Designing a minibinder for a Paenibacillus minor capsid protein

The surface this binder covers on the Paenibacillus minor capsid protein is made mostly of beta strands, with a little adjoining loop. Valines and leucines lie there among glutamates and threonines. The binder is a helical protein of 78 residues. None of its versions has been made or tested, so every structure and binding effect here is a computed prediction.

Target sequence: MAFIPMHQTAVISPFTGNDPDYNEPQYGADYSLACRFDEGVKLVRNRNGEEVVSVGAFLFDKLADISINDRLTFTNELGTVTTYDPLTISVIRDFSGRPILTEVSV

Starting binder sequence: SSPKIRELARDLSREREKMMKTKVIIAKNLRKIAKKHGLSEDEFLKAVKVIGRAIVRYPGFSSEEFEEKLFEELEKVL

In silico complex, binder last:
Amino acid sequence: MAFIPMHQTAVISPFTGNDPDYNEPQYGADYSLACRFDEGVKLVRNRNGEEVVSVGAFLFDKLADISINDRLTFTNELGTVTTYDPLTISVIRDFSGRPILTEVSV
Amino acid sequence: SSPKIRELARDLSREREKMMKTKVIIAKNLRKIAKKHGLSEDEFLKAVKVIGRAIVRYPGFSSEEFEEKLFEELEKVL
């Protein structure tokens, strides 16, 4: 068990499919998760092998139920609201294979 | 020099315009821009940090405003 302080909150909009008439993403009911958001620009490699620019990473406790097509909304300490789309999702596990953290790069 | 940095800022600002539609900045496209402008690997990584930070800090900027901000920041590091 990782004991990383999670004093921040992310609002998750779960992807439910595309609107067939307009080919636009549709989202279900929002919910909140405690998180740590680490700002920082880096290059990350997605599952398709493509290198992309990441501007930050969300850390969630254990195995968070977040899919690659979900949307994350974060409000910083100045009240600035930013919406992020996941680039990568990685589950960090302990030696016994138990999930410790879910990392979502954005 | 300033004219070269301004052209770099313009190319990076156009890449940000694509990102507003695709929601992703592809590093291969930034490397093509870096090659066009003769950037070293170290200069490329600095430019990546400049555009990434600017995207987060100035999400509502027009293309012209964003280009100008990139020019200012690139001059500081290049």

Each candidate applies one or more swaps to the running best, which at first is the starting binder. Residues belong to the binder unless they are marked as the target's.

1. Is the V24->F candidate a stronger or weaker binder than the running best? Prediction: Weaker. V24 sits in a loop and rests against the target's V52, whereas phenylalanine lies against the target's L87 instead. The compact, branched valine seems to fit this spot better than a ring that reaches elsewhere, so V24 stays.

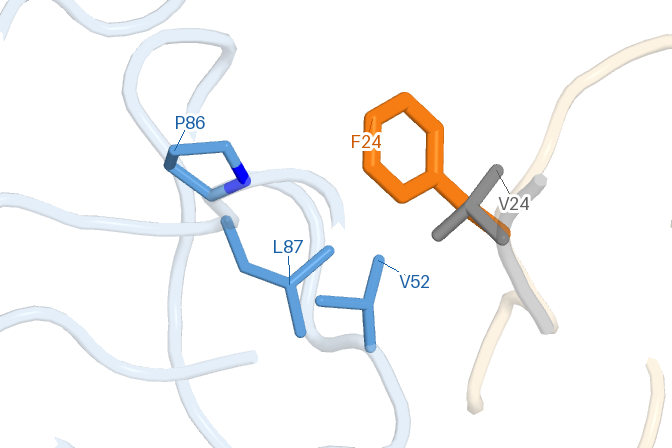
V24->F near the target's V52, P86 and L87, with the old side chain gray, the new one orange and target residues blue. Dashes in these pictures mark polar contacts in a single prediction; only those that persist from model to model count as bonds in the text.

2. Does G52->W make this a better binder? Prediction: No, a far worse one. G52, in helix 3, just grazes the target's V41 and V55, and with tryptophan there the complex cannot be modelled reliably. Glycine has no side chain and probably lets the helix approach more closely than a bulky indole can. The swap is dropped.

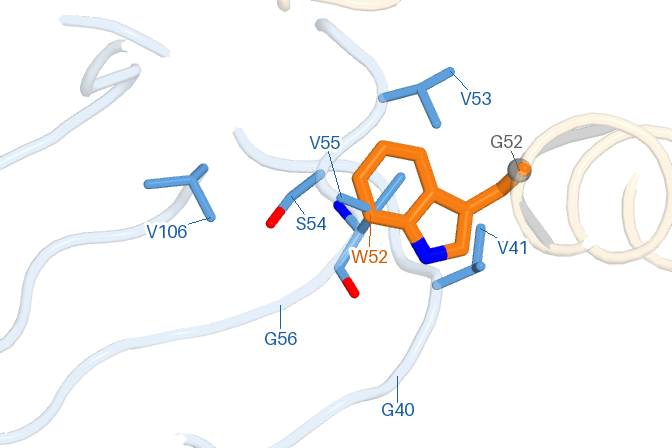
G52->W laid onto the earlier pose, with the target's V41, V53 and V55.

3. Imagine a version that differs from the running best only by A27->D. How would its affinity compare? Prediction: Much lower. A27, in helix 2, nestles against the target's L43 and E51 and forms a backbone-to-backbone hydrogen bond with that glutamate. The aspartate version finds no convincing placement, plausibly because it puts a negative charge beside both an acid and a nonpolar leucine. Alanine is kept.

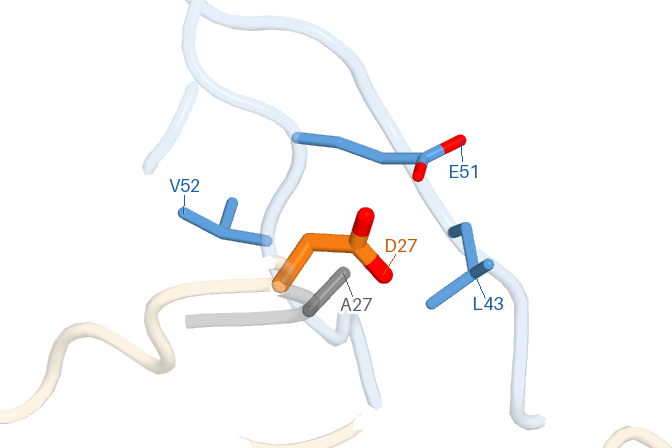
A27->D laid onto the earlier pose, with the target's L43, E51 and V52.

4. Does I51->L/R53->K reduce how well the binder holds the target? Prediction: No, the hold is about the same. Both positions are in helix 3. Neither isoleucine nor leucine at 51 makes lasting contact with the target, and lysine at 53 brushes the target's V41 as arginine does. These conservative swaps preserve nonpolar character and positive charge, respectively, and are not carried forward.

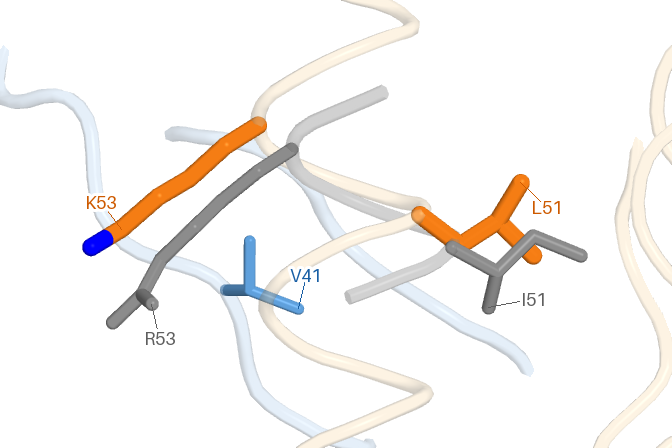
I51->L/R53->K, with the target's V41.

5. Is the F44->I candidate stronger or weaker than the running best? Prediction: Far weaker. F44 extends from helix 3 to lie against the target's L43. Isoleucine loses that contact, and I26 also parts from the target's E50. Being hydrophobic is apparently not enough here without the reach of the ring, and F44 remains.

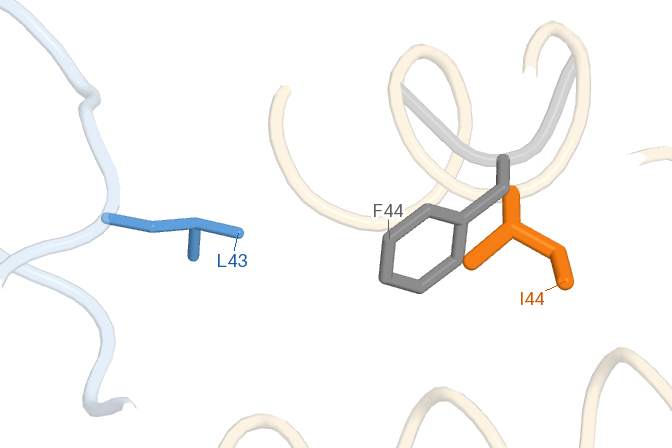
F44->I, with the target's L43.

6. Does M19->Y improve the binder? Prediction: Yes, it does. M19, in helix 1, has no consistent contact with the target, while tyrosine lightly meets the target's Y84. Loop residue K23 now hydrogen-bonds to the target's T83, including its backbone, and leans on the target's D85, although A27 loses touch with the target's L43. The gain may come largely from the tyrosine helping to position that loop. This candidate becomes the running best.

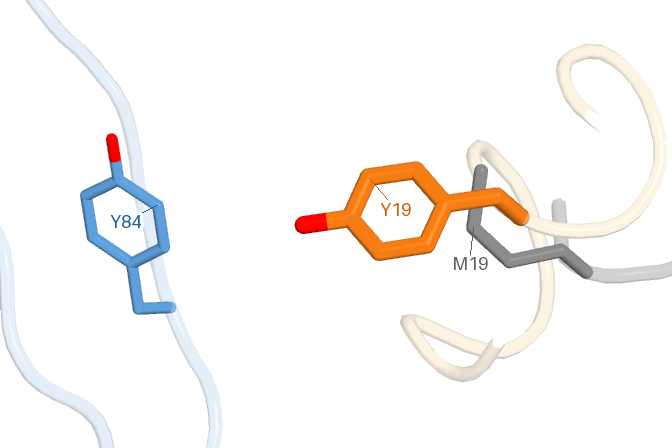
M19->Y, with the target's Y84.

7. Suppose the running best is changed only by G52->K/R57->A. How would its affinity compare? Prediction: Much lower. In helix 3, G52 skims the target's V41 and V55, and R57 forms a salt bridge with the target's E39. The candidate has no dependable bound arrangement. Crowding by lysine, removal of the charge pair or both could be responsible, and neither swap is kept.

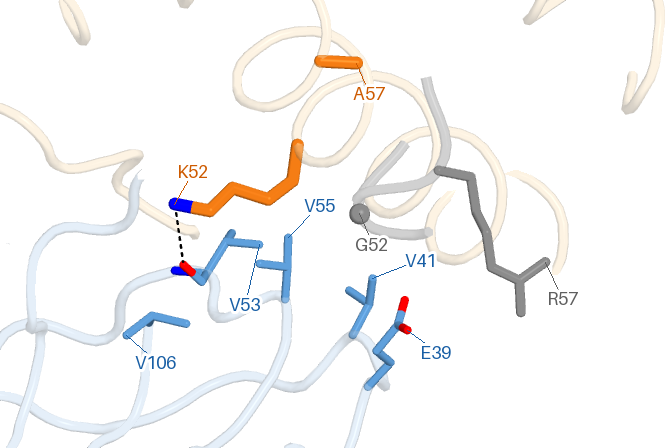
G52->K/R57->A, with the target's E39, V41 and V55.

8. Does R53->E loosen the binder's hold? Prediction: Yes, the hold is reduced. Glutamate brushes the target's V41 just as arginine does, but the salt bridge between R57 and the target's E39 disappears. An acid one helical turn from R57 may draw that arginine away or repel the target's glutamate. This fits the tolerance of lysine in candidate 4, and R53 stays.

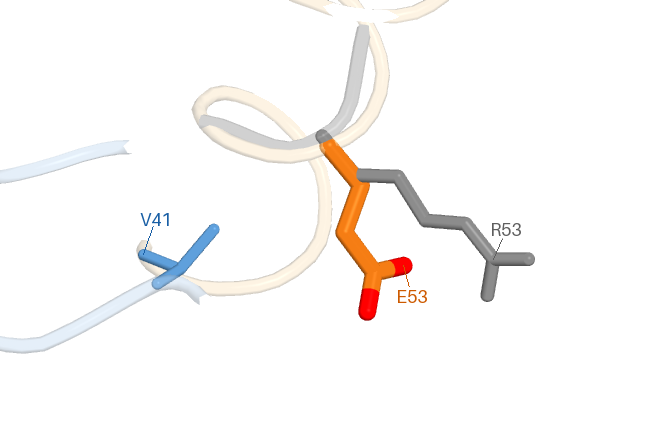
R53->E, with the target's V41.

9. Is the R31->L/P59->D candidate stronger or weaker than the running best? Prediction: Far weaker. R31, in helix 2, makes a salt bridge with the target's E51, and loop residue P59 rests on the target's T80. With both replaced, the binder's position becomes uncertain. Leucine cannot pair with an acid, and aspartate trades a rigid, nonpolar ring for a charge, but their effects cannot be separated. The pair is discarded.

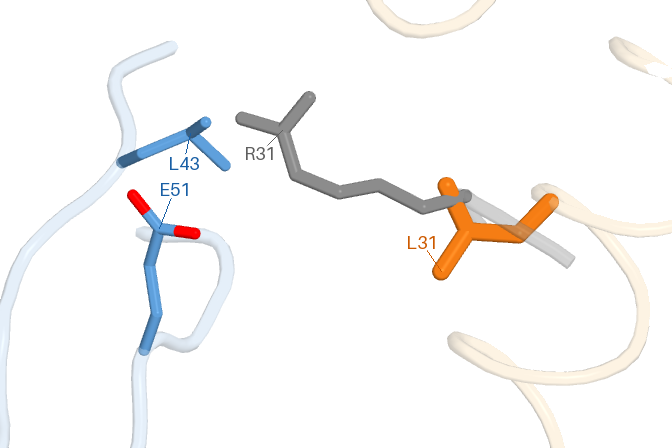
R31->L laid onto the earlier pose, with the target's L43 and E51.

10. Does Y19->F/R31->T make a better binder? Prediction: No, a far worse one. Phenylalanine sits more fully against the target's Y84 than tyrosine does, while threonine gives up the salt bridge to the target's E51. K23 gains packing with the target's T83 but loses its hydrogen bond to that residue's backbone, and P59 gains contact with the target's T82. The added packing apparently fails to offset the costs, though neither swap can be singled out. Both are dropped.

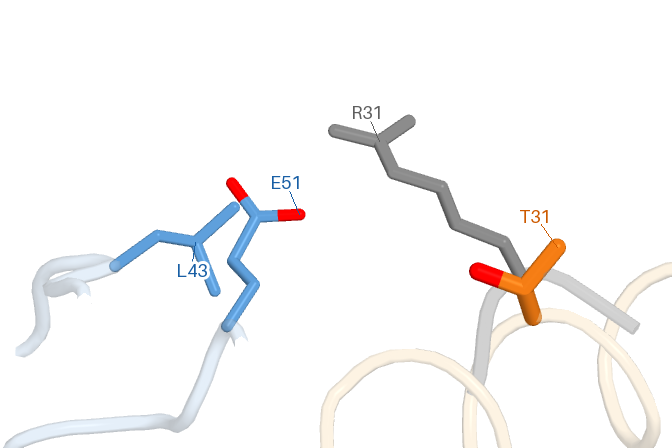
R31->T, with the target's L43 and E51.

11. Picture the running best with only Y19->L/K23->F changed. How would its affinity compare? Prediction: Much lower. The swaps remove the ring near the target's Y84 and the lysine that engages the target's T83 and D85, and no trustworthy complex emerges. A phenylalanine side chain cannot donate hydrogen bonds or complement an acid, which may matter, but leucine could also contribute. Y19 and K23 stay.

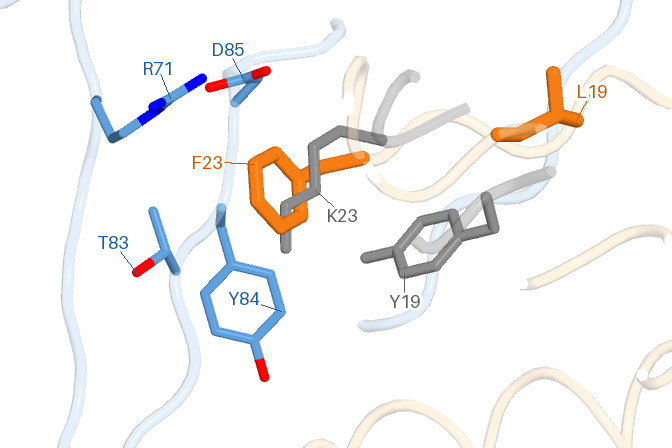
Y19->L/K23->F, with the target's T83, Y84 and D85.

12. Does R31->N weaken the hold on the target? Prediction: No, it is essentially unaffected. Asparagine loses the salt bridge to the target's E51 and forms no stable contact in its place. The bridge therefore seems dispensable, so its loss alone is unlikely to explain candidates 9 and 10. Their other swaps, or the particular side chains placed at 31, may be the cause. The running best keeps arginine.

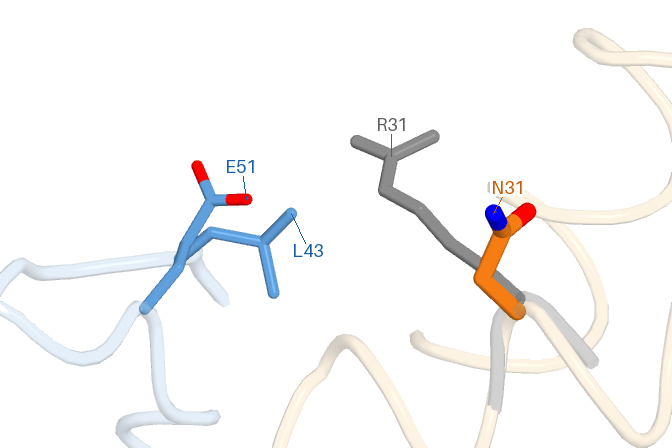
R31->N, with the target's L43 and E51.

13. Is the V56->Y candidate stronger or weaker than the running best? Prediction: Weaker. Valine and tyrosine at this helix 3 position both press against the target's E39 and V55. With tyrosine, I55 also reaches the target's V55, but R57 loses its salt bridge to the target's E39. The larger ring may disturb that pairing, which is also missing in candidate 8. Valine is retained.

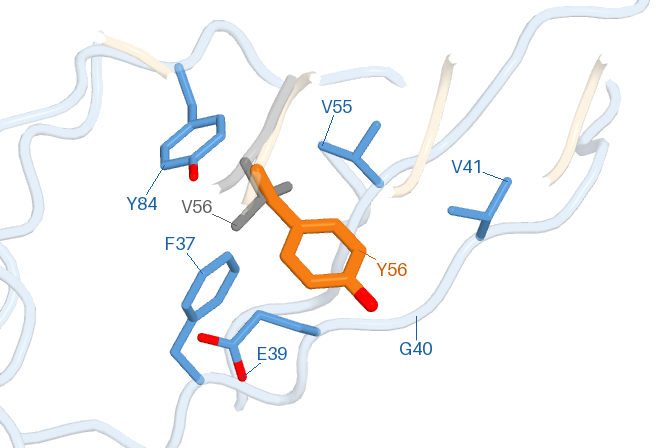
V56->Y, with the target's F37, E39 and V55.

14. Does G52->W make a better binder now that Y19 is present? Prediction: No, again a far worse one. Glycine's light contact with the target's V41 and V55 gives way to a complex that cannot be placed with any certainty. The likely shortage of room persists in this background, and glycine stays.

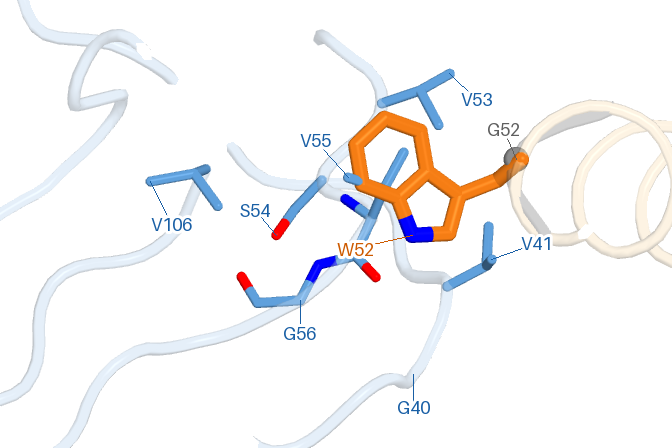
G52->W laid onto the earlier pose, with the target's V41, V53 and V55.

15. Imagine a version that differs from the running best only by K28->W. How would its affinity compare? Prediction: Roughly unchanged. Lysine and tryptophan at this helix 2 position both only graze the target's E51, although the candidate loses one of K23's hydrogen bonds to the target's T83. Position 28 seems peripheral enough to accept a large ring without benefiting from it. The swap is not adopted.

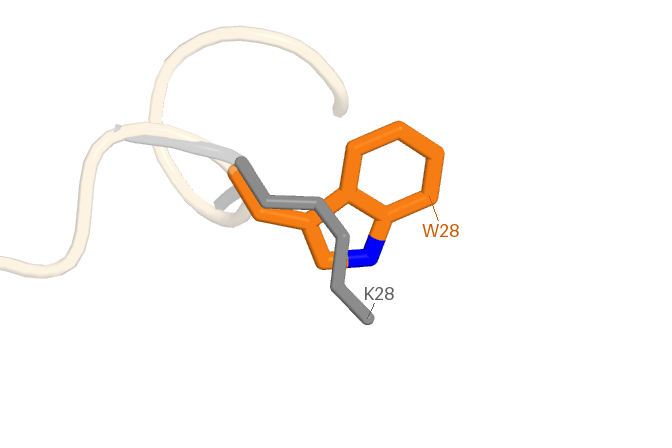
K28->W, with no target residue close enough to be drawn.

16. Does I25->E/K28->H reduce the binder's hold? Prediction: Yes, greatly. Loop residue I25 lies against the target's V53, and their backbones share a hydrogen bond, while K28 only skims the target's E51. The candidate has no credible docked structure. Since position 28 tolerates tryptophan, a charged glutamate against the target's valine is the likelier cause, though it is not tried alone. Both swaps are dropped.

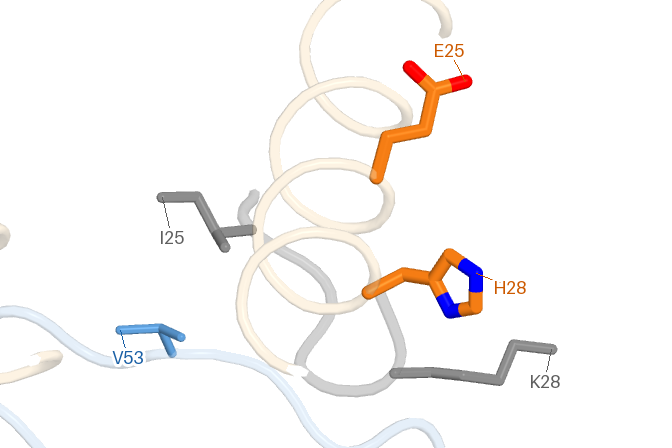
I25->E/K28->H laid onto the earlier pose, with the target's V53.

17. Is the I26->P/G60->H candidate stronger or weaker than the running best? Prediction: Stronger. Both positions are in loops. I26 rests against the target's E50, whereas proline lightly contacts the target's E51 and V52. Histidine at 60 adds a hydrogen bond to the backbone of the target's V81, where glycine has no regular contact. Proline may stiffen its loop while histidine supplies an anchor, but the credit cannot be divided. This candidate becomes the running best.

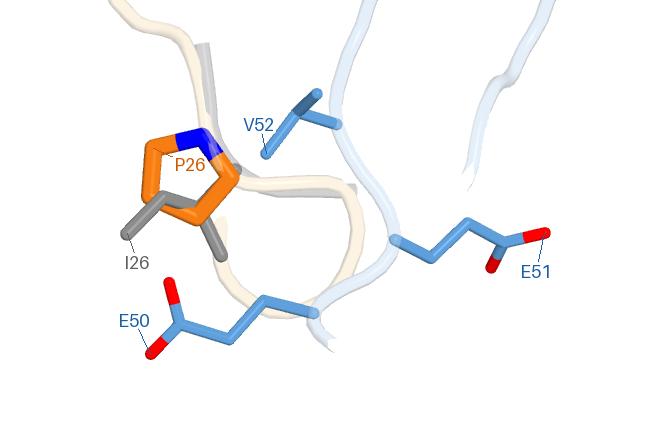
I26->P, with the target's E50, E51 and V52.

18. Does I25->H/L30->I make this a better binder? Prediction: No, a far worse one. I25 has both side-chain contact and a backbone hydrogen bond with the target's V53, which L30, in helix 2, only brushes. After the swaps, the bound position is unresolved. A polar ring may suit that valine poorly, echoing candidate 16, though beta-branched isoleucine could also unsettle helix 2. Neither is kept.

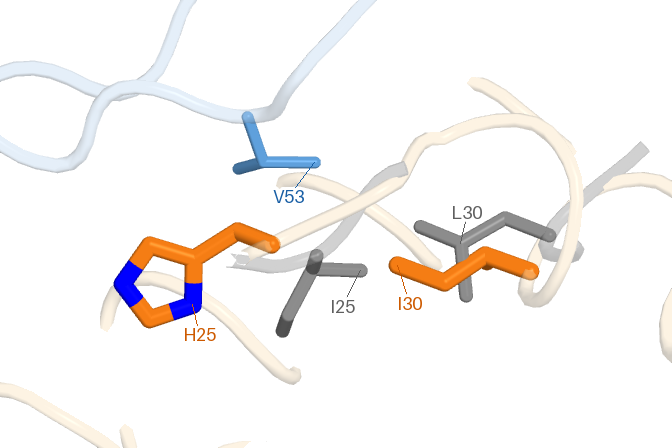
I25->H/L30->I, with the target's V53.

The best design overall is candidate 17, which carries M19->Y/I26->P/G60->H. It is predicted to bind far better than the starting binder, and its interface is modelled with confidence.

Final binder sequence: SSPKIRELARDLSREREKYMKTKVIPAKNLRKIAKKHGLSEDEFLKAVKVIGRAIVRYPHFSSEEFEEKLFEELEKVL

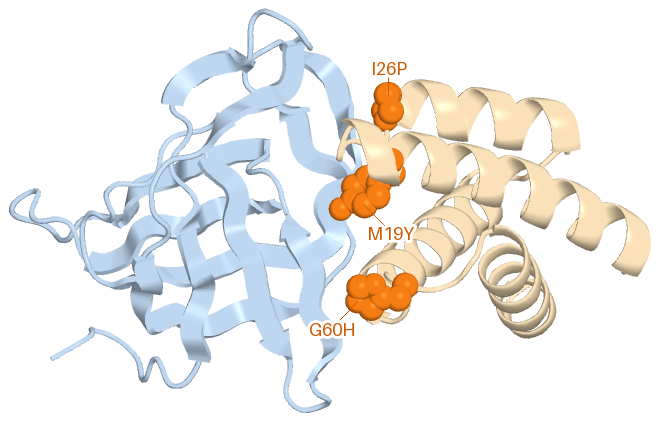
The final complex, with the target pale blue, the binder pale orange and the side chains that differ from the start as orange spheres.

For this target, the predictions favor a close-fitting nonpolar center. V24, I25 and V48 cover the target's V52 and V53, while I25 and A27 pair with its backbone. F44 supplies an aromatic ring for the target's L43, V56 a compact side chain for its V55, and glycine at 52 appears to allow a close approach.

Around that center, they favor well-placed polar groups: K23 at the target's T83 and D85, supported by tyrosine at 19, and R57 at the target's E39. Proline at 26 and histidine at 60 are favored as a pair, with the histidine bonding to the backbone of the target's V81 and neighboring P59 resting on its T80. Position 28 accepts tryptophan and position 31 accepts asparagine, neither with a predicted gain.

The predictions argue against large rings at 24, 52 and 56, isoleucine at 44, and acids at 27 and 53. Polar replacements at 25 also look unfavorable, although that evidence comes only from paired swaps.